# Mutations in a nanobody directed at YoeB

The target was the putative mRNA interferase YoeB from Bacteroidota.

Target sequence: MDIIYYDEALADIEFWKKSGNKTIQKKIQQLIIAILKDPYEGIGKPEPLKHDLSSLWSRRINREHRIIYQILNDALHIHSLRGHYK

Starting nanobody, numbered sequentially along the chain: QVQLQESGGGLVQAGGSLKLSCTASGLMFFLANMGWFRQIARKKREFVASIRGFSGRTNYLDSVKGRFIISRDDAKNTLYLQMNSLKPEDTAVYYCAAAYRHSGLTGPEEYDYWGQGTQVTVSS

Predicted starting complex, target first:
């Protein structure tokens, strides 16, 4: 399954790399591996976004940050890797 | 700052083998798609091989398929190219490249980060 990072997610990747926060970088890796294994169950408390119009999902990186993603056209689309959905 | 550094190039006789390495820093390597390109003087960079992050799915230039093996070690942030059955036509500067983008990964414009290159010379 291919992984597609949207522009916001690309910026978040650069942010996390610059931060030097190895714990968050490792957690992001673990979450993406888990999503690829099963998009809808696993670590990080996977939840569909209630306000979103359909197929977007969230998993927790930590208390402050989420990964927002969807499966579309047999690919993992990553919308963001920082912050939380309001 | 992303830095990609190739090594392992050199002079080798036709039919021989070389293994190229590319060490990456300044990126989250496990998220990145990686590629090898090569360039002969006065020509455009030619796609050689690519390997995706996570899936490990590979793609090869037809003329190197079966002779070259791309691989990666995410724990060491290192990309490899095992080159077997080398031919004089394989003589080029080999470049390591990285991208987070998903596309076909065969065009040099699809990669955002580049190494400085390592020379491979295959004598007849």
């Amino acid at each position: 399954m291919d992984i597609i990072y949207y522009d916001e997610a690309l910026a978040d990747i650069e942010f996390w790399k610059k931060s030097g926060n190895k714990t968050i970088q490792k957690k992001i890796q673990q979450l993406i591996i888990a999503i690829l294994k099963d998009p809808y169950e696993g670590i990080g408390k996977p939840e569909p976004l209630k306000h979103d119009l359909s197929s977007l999902w969230s998993r927790r990186i930590n208390r402050e940050h989420r990964i927002i993603y969807q499966i579309l056209n047999d690919a993992l689309h990553i919308h963001s890797l920082r912050g939380h959905y309001k | 700052q992303v830095q990609l550094q190739e090594s392992g190039g050199g002079l080798v006789q036709a039919g021989g083998s070389l293994k190229l390495s590319c060490t990456a820093s300044g990126l989250m390597f496990f998220l990145a798609n990686m590629g090898w390109f090569r360039q002969i003087a006065r020509k455009k960079r030619e796609f050689v091989a690519s390997i995706r992050g996570f899936s490990g799915r590979t793609n090869y230039l037809d003329s190197v398929k079966g002779r070259f093996i791309i691989s990666r070690d995410d724990a060491k942030n290192t990309l490899y190219l095992q080159m077997n059955s080398l031919k004089p036509e394989d003589t080029a500067v080999y470049y390591c490249a990285a991208a987070y983008r998903h596309s076909g990964l065969t065009g040099p414009e699809e990669y955002d980060y580049w190494g400085q290159g390592t020379q491979v010379t295959v004598s007849s």

All structures and effects on binding are estimates from computer modelling, not measurements.

## M28S

Binder Met28, in CDR1, packed against Ile13, Lys17 and Gln25 of the target. M28S was expected to lower affinity greatly, and the starting nanobody remained the working design. The mutant could not be placed reliably on the target. Serine was probably too short and polar to cover the surface that methionine had reached.

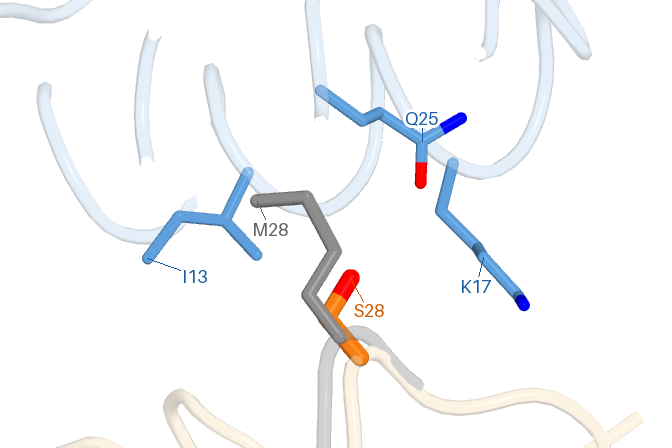
M28S with target Ile13, Lys17 and Gln25, showing the old side chain in gray, the new one in orange and target residues in blue. Only one of the repeated predictions is pictured each time, with dashes for its possible hydrogen bonds; a bond that most other predictions lack is treated as absent in the text.

## F30Y/F54L

Binder Phe30 (CDR1) lay against target Gln29, while Phe54 (CDR2) covered a hydrophobic patch formed by target Ile3, Ile32, Ile33 and Leu36. After F30Y/F54L, predicted affinity was lower, and the pair was dropped. No dependable binding arrangement emerged. Either the added hydroxyl at position 30 or the smaller side chain at 54 could have disturbed the packing.

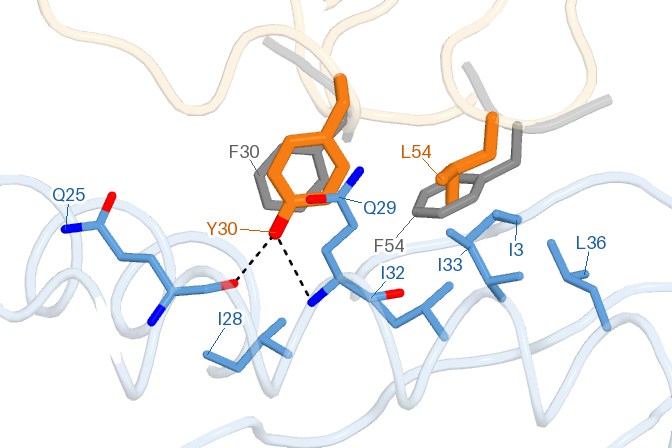
F30Y/F54L with target Ile3, Gln29, Ile32, Ile33 and Leu36.

## Y100N

Binder Tyr100, in CDR3, rested on the target's helical residues Leu10 and Ile13. Adding Y100N was predicted to make binding much weaker, so tyrosine was kept. The mutant's position on the target was uncertain. A small, neutral amide presumably gave up the ring's hydrophobic packing without supplying a compensating interaction.

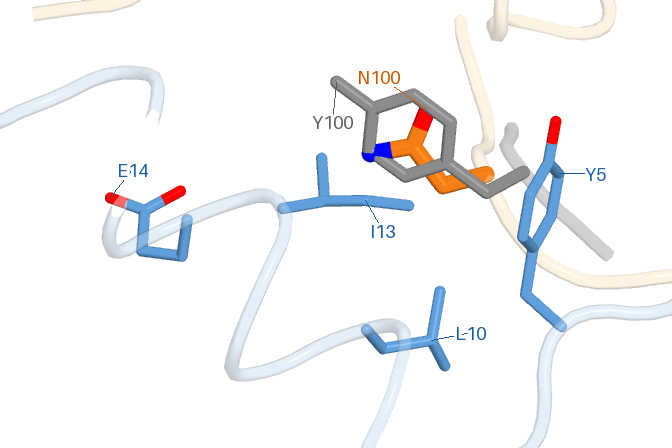
Y100N with target Tyr5, Leu10, Ile13 and Glu14.

## S55I

Binder Ser55, in CDR2, only grazed target Met1. S55I was expected to leave affinity essentially intact and was not adopted. Isoleucine did pack against Met1, but chain ends are often mobile and exposed, which may explain why the extra contact brought no clear gain.

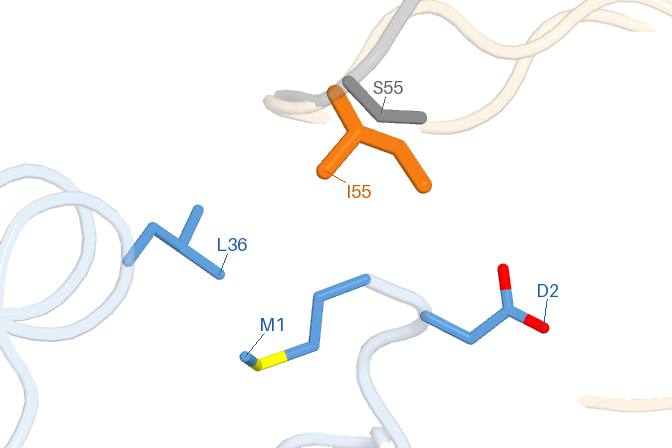
S55I with target Met1, Asp2 and Leu36.

## L31T

Binder Leu31, in CDR1, made hydrophobic contact with target Ile13. After L31T, computed affinity was lower, and leucine was retained. The modelling did not settle on a trustworthy complex. Threonine is shorter and carries a hydroxyl, so it probably matched this nonpolar surface less well.

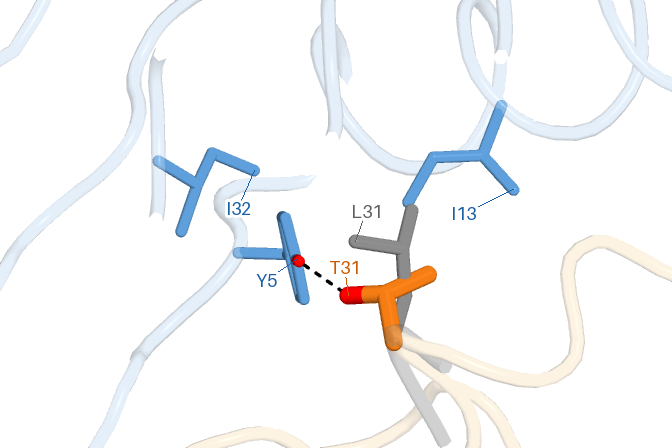
L31T with target Tyr5, Ile13 and Ile32.

## L27K

Binder Leu27, in CDR1, had only marginal contact with target Lys17. Adding L27K was predicted to weaken binding, and the mutation was discarded. The mutant had no well-defined placement. A positive charge near Lys17 may have been unfavorable, although losing leucine could also have altered the loop itself.

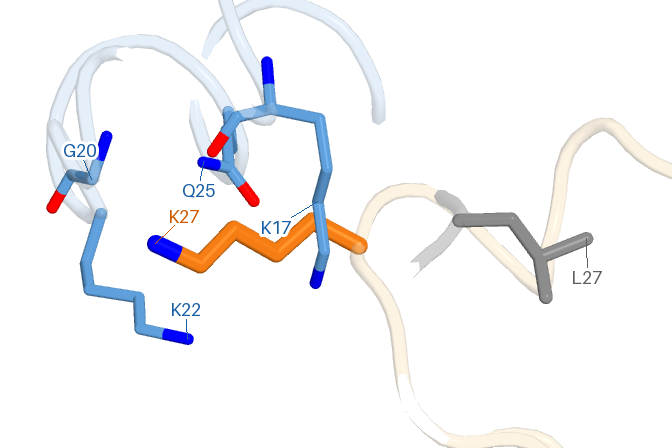
L27K, overlaid on the earlier design's pose, with target Lys17, Gly20, Lys22 and Gln25.

## M28Y

This mutant put an aromatic ring in place of binder Met28, which lay among target Ile13, Lys17 and Gln25. M28Y was expected to lower affinity, and the working design was unchanged. The predicted complex was unreliable. Together with the serine result, this suggested that the site suited a long, flexible side chain better than either a small one or a rigid ring.

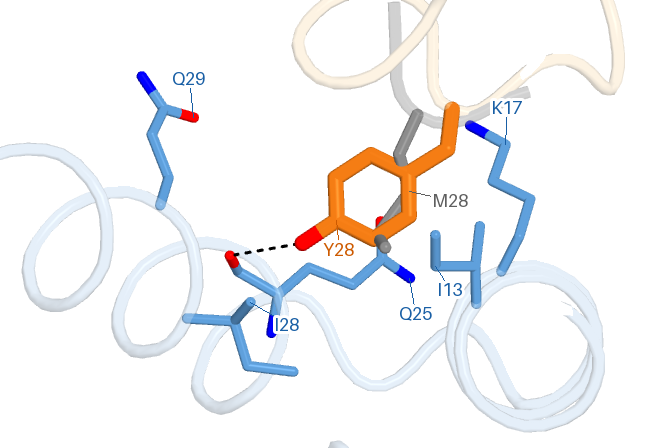
M28Y with target Ile13, Lys17, Gln25, Ile28 and Gln29.

## A99T

Binder Ala99, in CDR3, made no consistent contact with the target. After A99T, predicted affinity was much higher, and this mutant became the working design. Thr99 also stayed clear of the target. Elsewhere, binder His102 gained a hydrogen bond to target Asp2, while binder Arg52 lost its salt bridge to the same residue. The effect was probably indirect, with the branched threonine perhaps supporting a favorable CDR3 conformation.

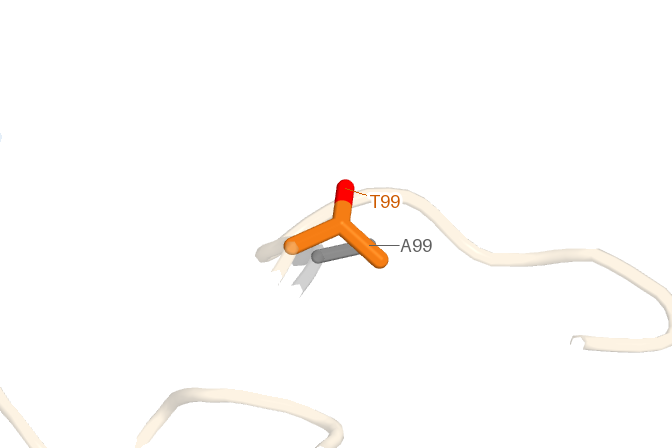
A99T, with no target residue close enough to be drawn.

## L27E

In the A99T background, a negative charge replaced binder Leu27, which just brushed target Lys17. Adding L27E was predicted to make binding weaker, so it was not kept. Glu27 packed against target Lys17 and Gln25 without forming a salt bridge. Binder Met28 additionally reached target Trp16, and binder Tyr100 packed against and hydrogen-bonded to Lys17. These gains did not explain the decline, but the failure of both charges suggested that leucine itself was useful here.

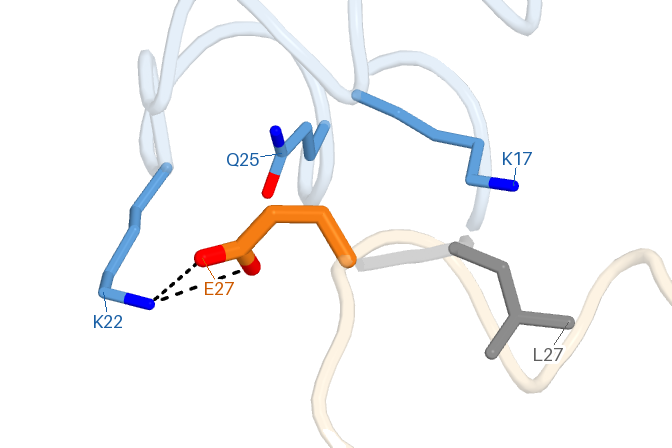
L27E, with the old binder overlaid on the new pose, beside target Lys17, Lys22 and Gln25.

## M28T/F30Y

In the working design, binder Met28 touched target Ile28 as well as Ile13, Lys17 and Gln25, and binder Phe30 lay on target Gln29. M28T/F30Y was expected to lower affinity sharply and was rejected. No credible bound arrangement was found. Shortening residue 28 was a plausible cause, given M28S, but the tyrosine may also have contributed.

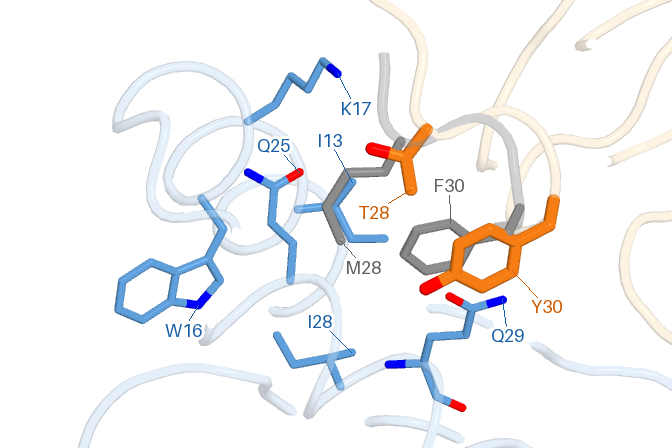
M28T/F30Y with target Ile13, Trp16, Lys17, Gln25, Ile28 and Gln29.

## Y100D

An acidic side chain replaced binder Tyr100, whose ring covered target Leu10 and Ile13. After Y100D, predicted affinity was about the same, and the working design kept tyrosine. Asp100 formed a salt bridge with target Lys17 but sat close to the like-charged target Glu14. Binder Leu27 now packed on Lys17, while binder His102 lost its hydrogen bond to target Asp2. The salt bridge, unavailable to asparagine, may have offset the losses, although Y100N had been tested without A99T.

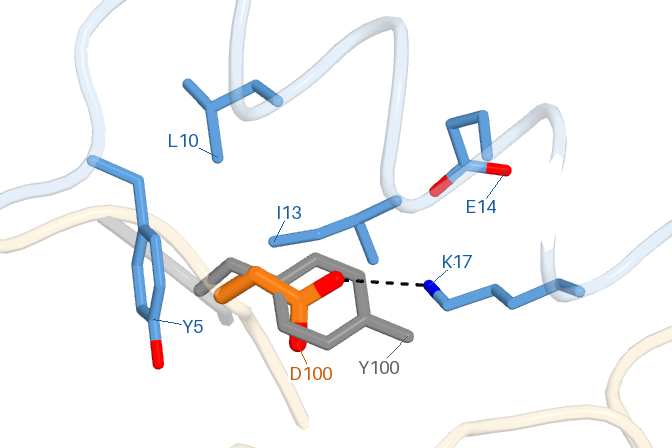
Y100D with target Tyr5, Leu10, Ile13, Glu14 and Lys17.

## M28V/S55V

Valine replaced both binder Met28, which contacted target Ile13, Lys17, Gln25 and Ile28, and binder Ser55, at the fringe of target Met1. Adding M28V/S55V was predicted to weaken binding greatly, and neither mutation was retained. The mutant's binding geometry remained unresolved. Because position 55 had tolerated isoleucine, the shorter reach at position 28 was the likelier cause, though it was not tested alone.

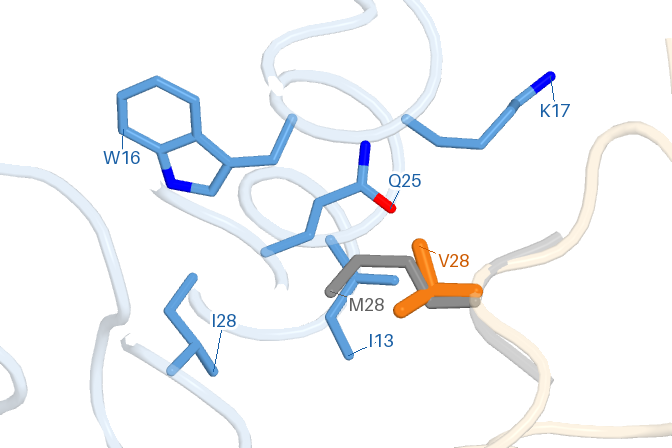
M28V with target Ile13, Trp16, Lys17, Gln25 and Ile28.

## L31I/F54S

Binder Leu31 now touched target Tyr5 as well as Ile13, and binder Phe54 covered target Ile3, Ile32, Ile33 and Leu36. L31I/F54S was expected to lower affinity substantially and was set aside.

Ile31 packed on target Ile3, Tyr5 and Ile32, leaving Ile13. Ser54 kept contact with target Ile3 and hydrogen-bonded to the backbone of Met1. Binder Phe30 moved from target Gln29 to Ile33 and Leu36, binder Met28 reached Gln29, and binder His102 lost its hydrogen bond to target Asp2. CDR1 thus appeared to slide toward the patch vacated by Phe54, probably giving a poorer fit, but the two mutations' effects could not be separated.

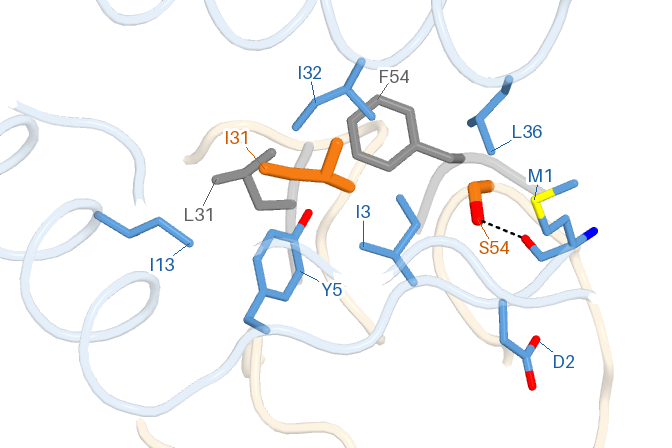
L31I/F54S with target Met1, Ile3, Tyr5, Ile13, Ile32 and Leu36.

## L27Y

Tyrosine was introduced in place of binder Leu27, on the margin of target Lys17. After L27Y, computed affinity was far lower, and leucine stayed. Tyr27 packed against target Lys22 and Gln25, while binder His102 lost its hydrogen bond to target Asp2. The ring may have shifted the binder, but that bond was also missing in the tolerated Y100D mutant, so the contacts did not fully explain the drop.

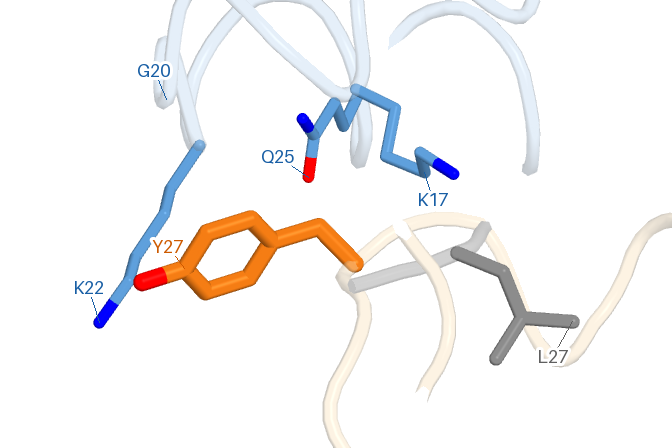
L27Y, with the old binder overlaid on the new pose, beside target Lys17, Gly20, Lys22 and Gln25.

## G26A/L31G

In CDR1, binder Gly26 lightly touched target Lys17, and Leu31 packed against target Tyr5 and Ile13. Adding G26A/L31G was predicted to make binding much weaker, and the pair was dropped. The mutant could not be positioned with confidence. Removing the leucine side chain probably left a gap, while alanine at 26 may have restricted the backbone.

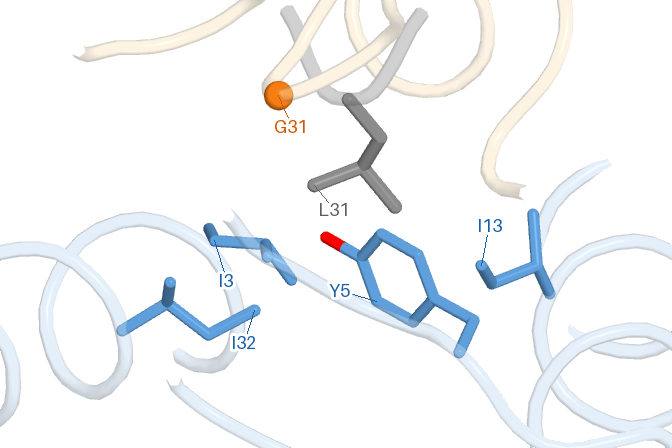
L31G with target Ile3, Tyr5, Ile13 and Ile32.

## F30W

Binder Phe30, lying against target Gln29, was enlarged to tryptophan. F30W was expected to lower affinity markedly, so phenylalanine was kept. No reliable complex was obtained. The larger ring system may not have fitted against the target helix, which would indicate that aromatic character alone was insufficient.

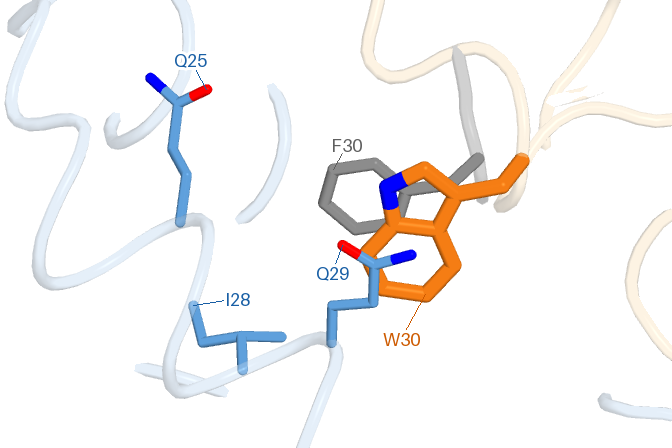
F30W with target Gln25, Ile28 and Gln29.

## L31S

Serine replaced binder Leu31, which sat against target Tyr5 and Ile13. After L31S, predicted affinity was much lower, and the mutation was rejected. The binding orientation was uncertain. As with threonine, a short polar side chain probably could not reproduce leucine's packing between the target's strand and helix.

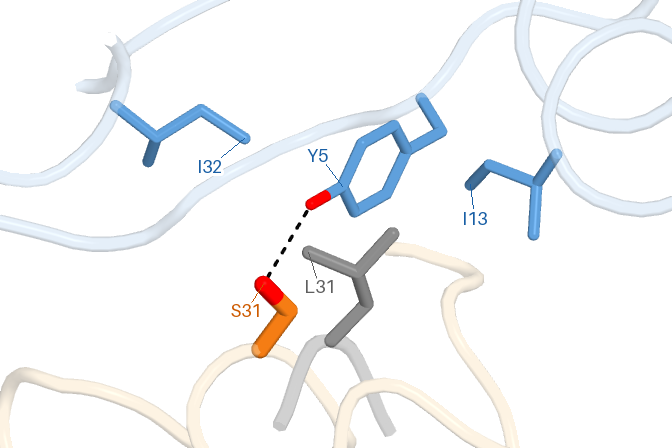
L31S with target Tyr5, Ile13 and Ile32.

## G53S/G104P

Neither binder Gly53 (CDR2) nor Gly104 (CDR3) contacted the target consistently. Adding G53S/G104P was predicted to make binding tighter, and both mutations entered the working design. The new side chains also made no lasting target contact, but a backbone hydrogen bond appeared between binder Leu27 and target Lys17. Replacing flexible glycines may have steadied the loops in their bound shape, although neither mutation could be credited individually.

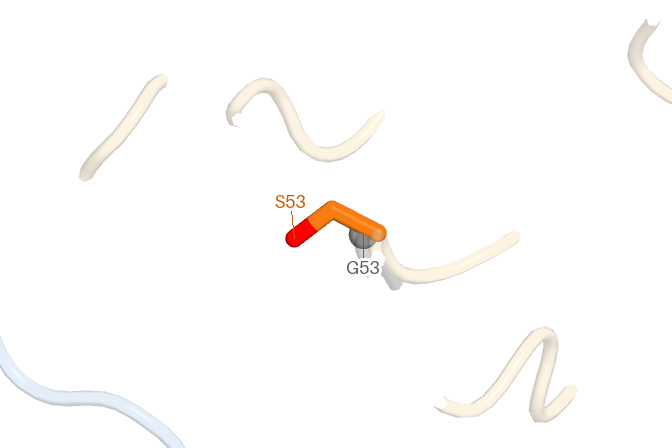
G53S, with no target residue near enough to be drawn.

## The best design

The best design carried G53S/A99T/G104P. Its predicted affinity was far higher than that of the starting nanobody, and its interface was modelled with confidence.

Final sequence: QVQLQESGGGLVQAGGSLKLSCTASGLMFFLANMGWFRQIARKKREFVASIRSFSGRTNYLDSVKGRFIISRDDAKNTLYLQMNSLKPEDTAVYYCAATYRHSPLTGPEEYDYWGQGTQVTVSS

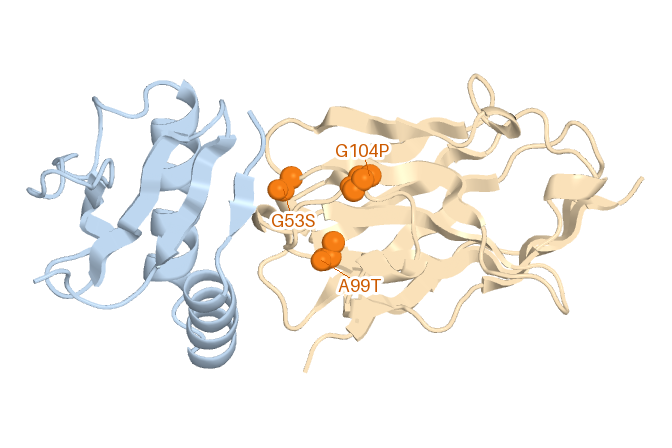
The final complex, with the target in pale blue, the binder in pale orange and side chains that differ from the start as orange spheres.

## What the predictions favored

The predictions favored a hydrophobic core built from CDR1 and CDR2. Binder position 28 suited long, flexible methionine against target Ile13, Lys17 and Gln25. Position 31 suited leucine against target Tyr5 and Ile13, and position 30 suited phenylalanine against target Gln29. Binder Phe54 covered target Ile3, Ile32, Ile33 and Leu36, and both mutants that reduced its size fared worse, although each carried a second mutation. Binder position 100 accepted either tyrosine packing on target Leu10 and Ile13 or aspartate pairing with Lys17.

Polar contacts bordered this core. Target Asp2 formed a salt bridge with binder Arg57 and a hydrogen bond with binder His102, which also packed on target Ile4. Target Glu14 hydrogen-bonded to binder Tyr113, and target Lys17 had a backbone hydrogen bond with binder Leu27.

The predictions disfavored short or polar residues at binder positions 28 and 31, bulky replacements at 28 and 30, charged residues or tyrosine at 27, and asparagine at 100. Added contacts alone did not improve predicted binding. The gains came from keeping the contacting side chains and changing loop residues away from the target surface, which probably helped to hold those side chains in place.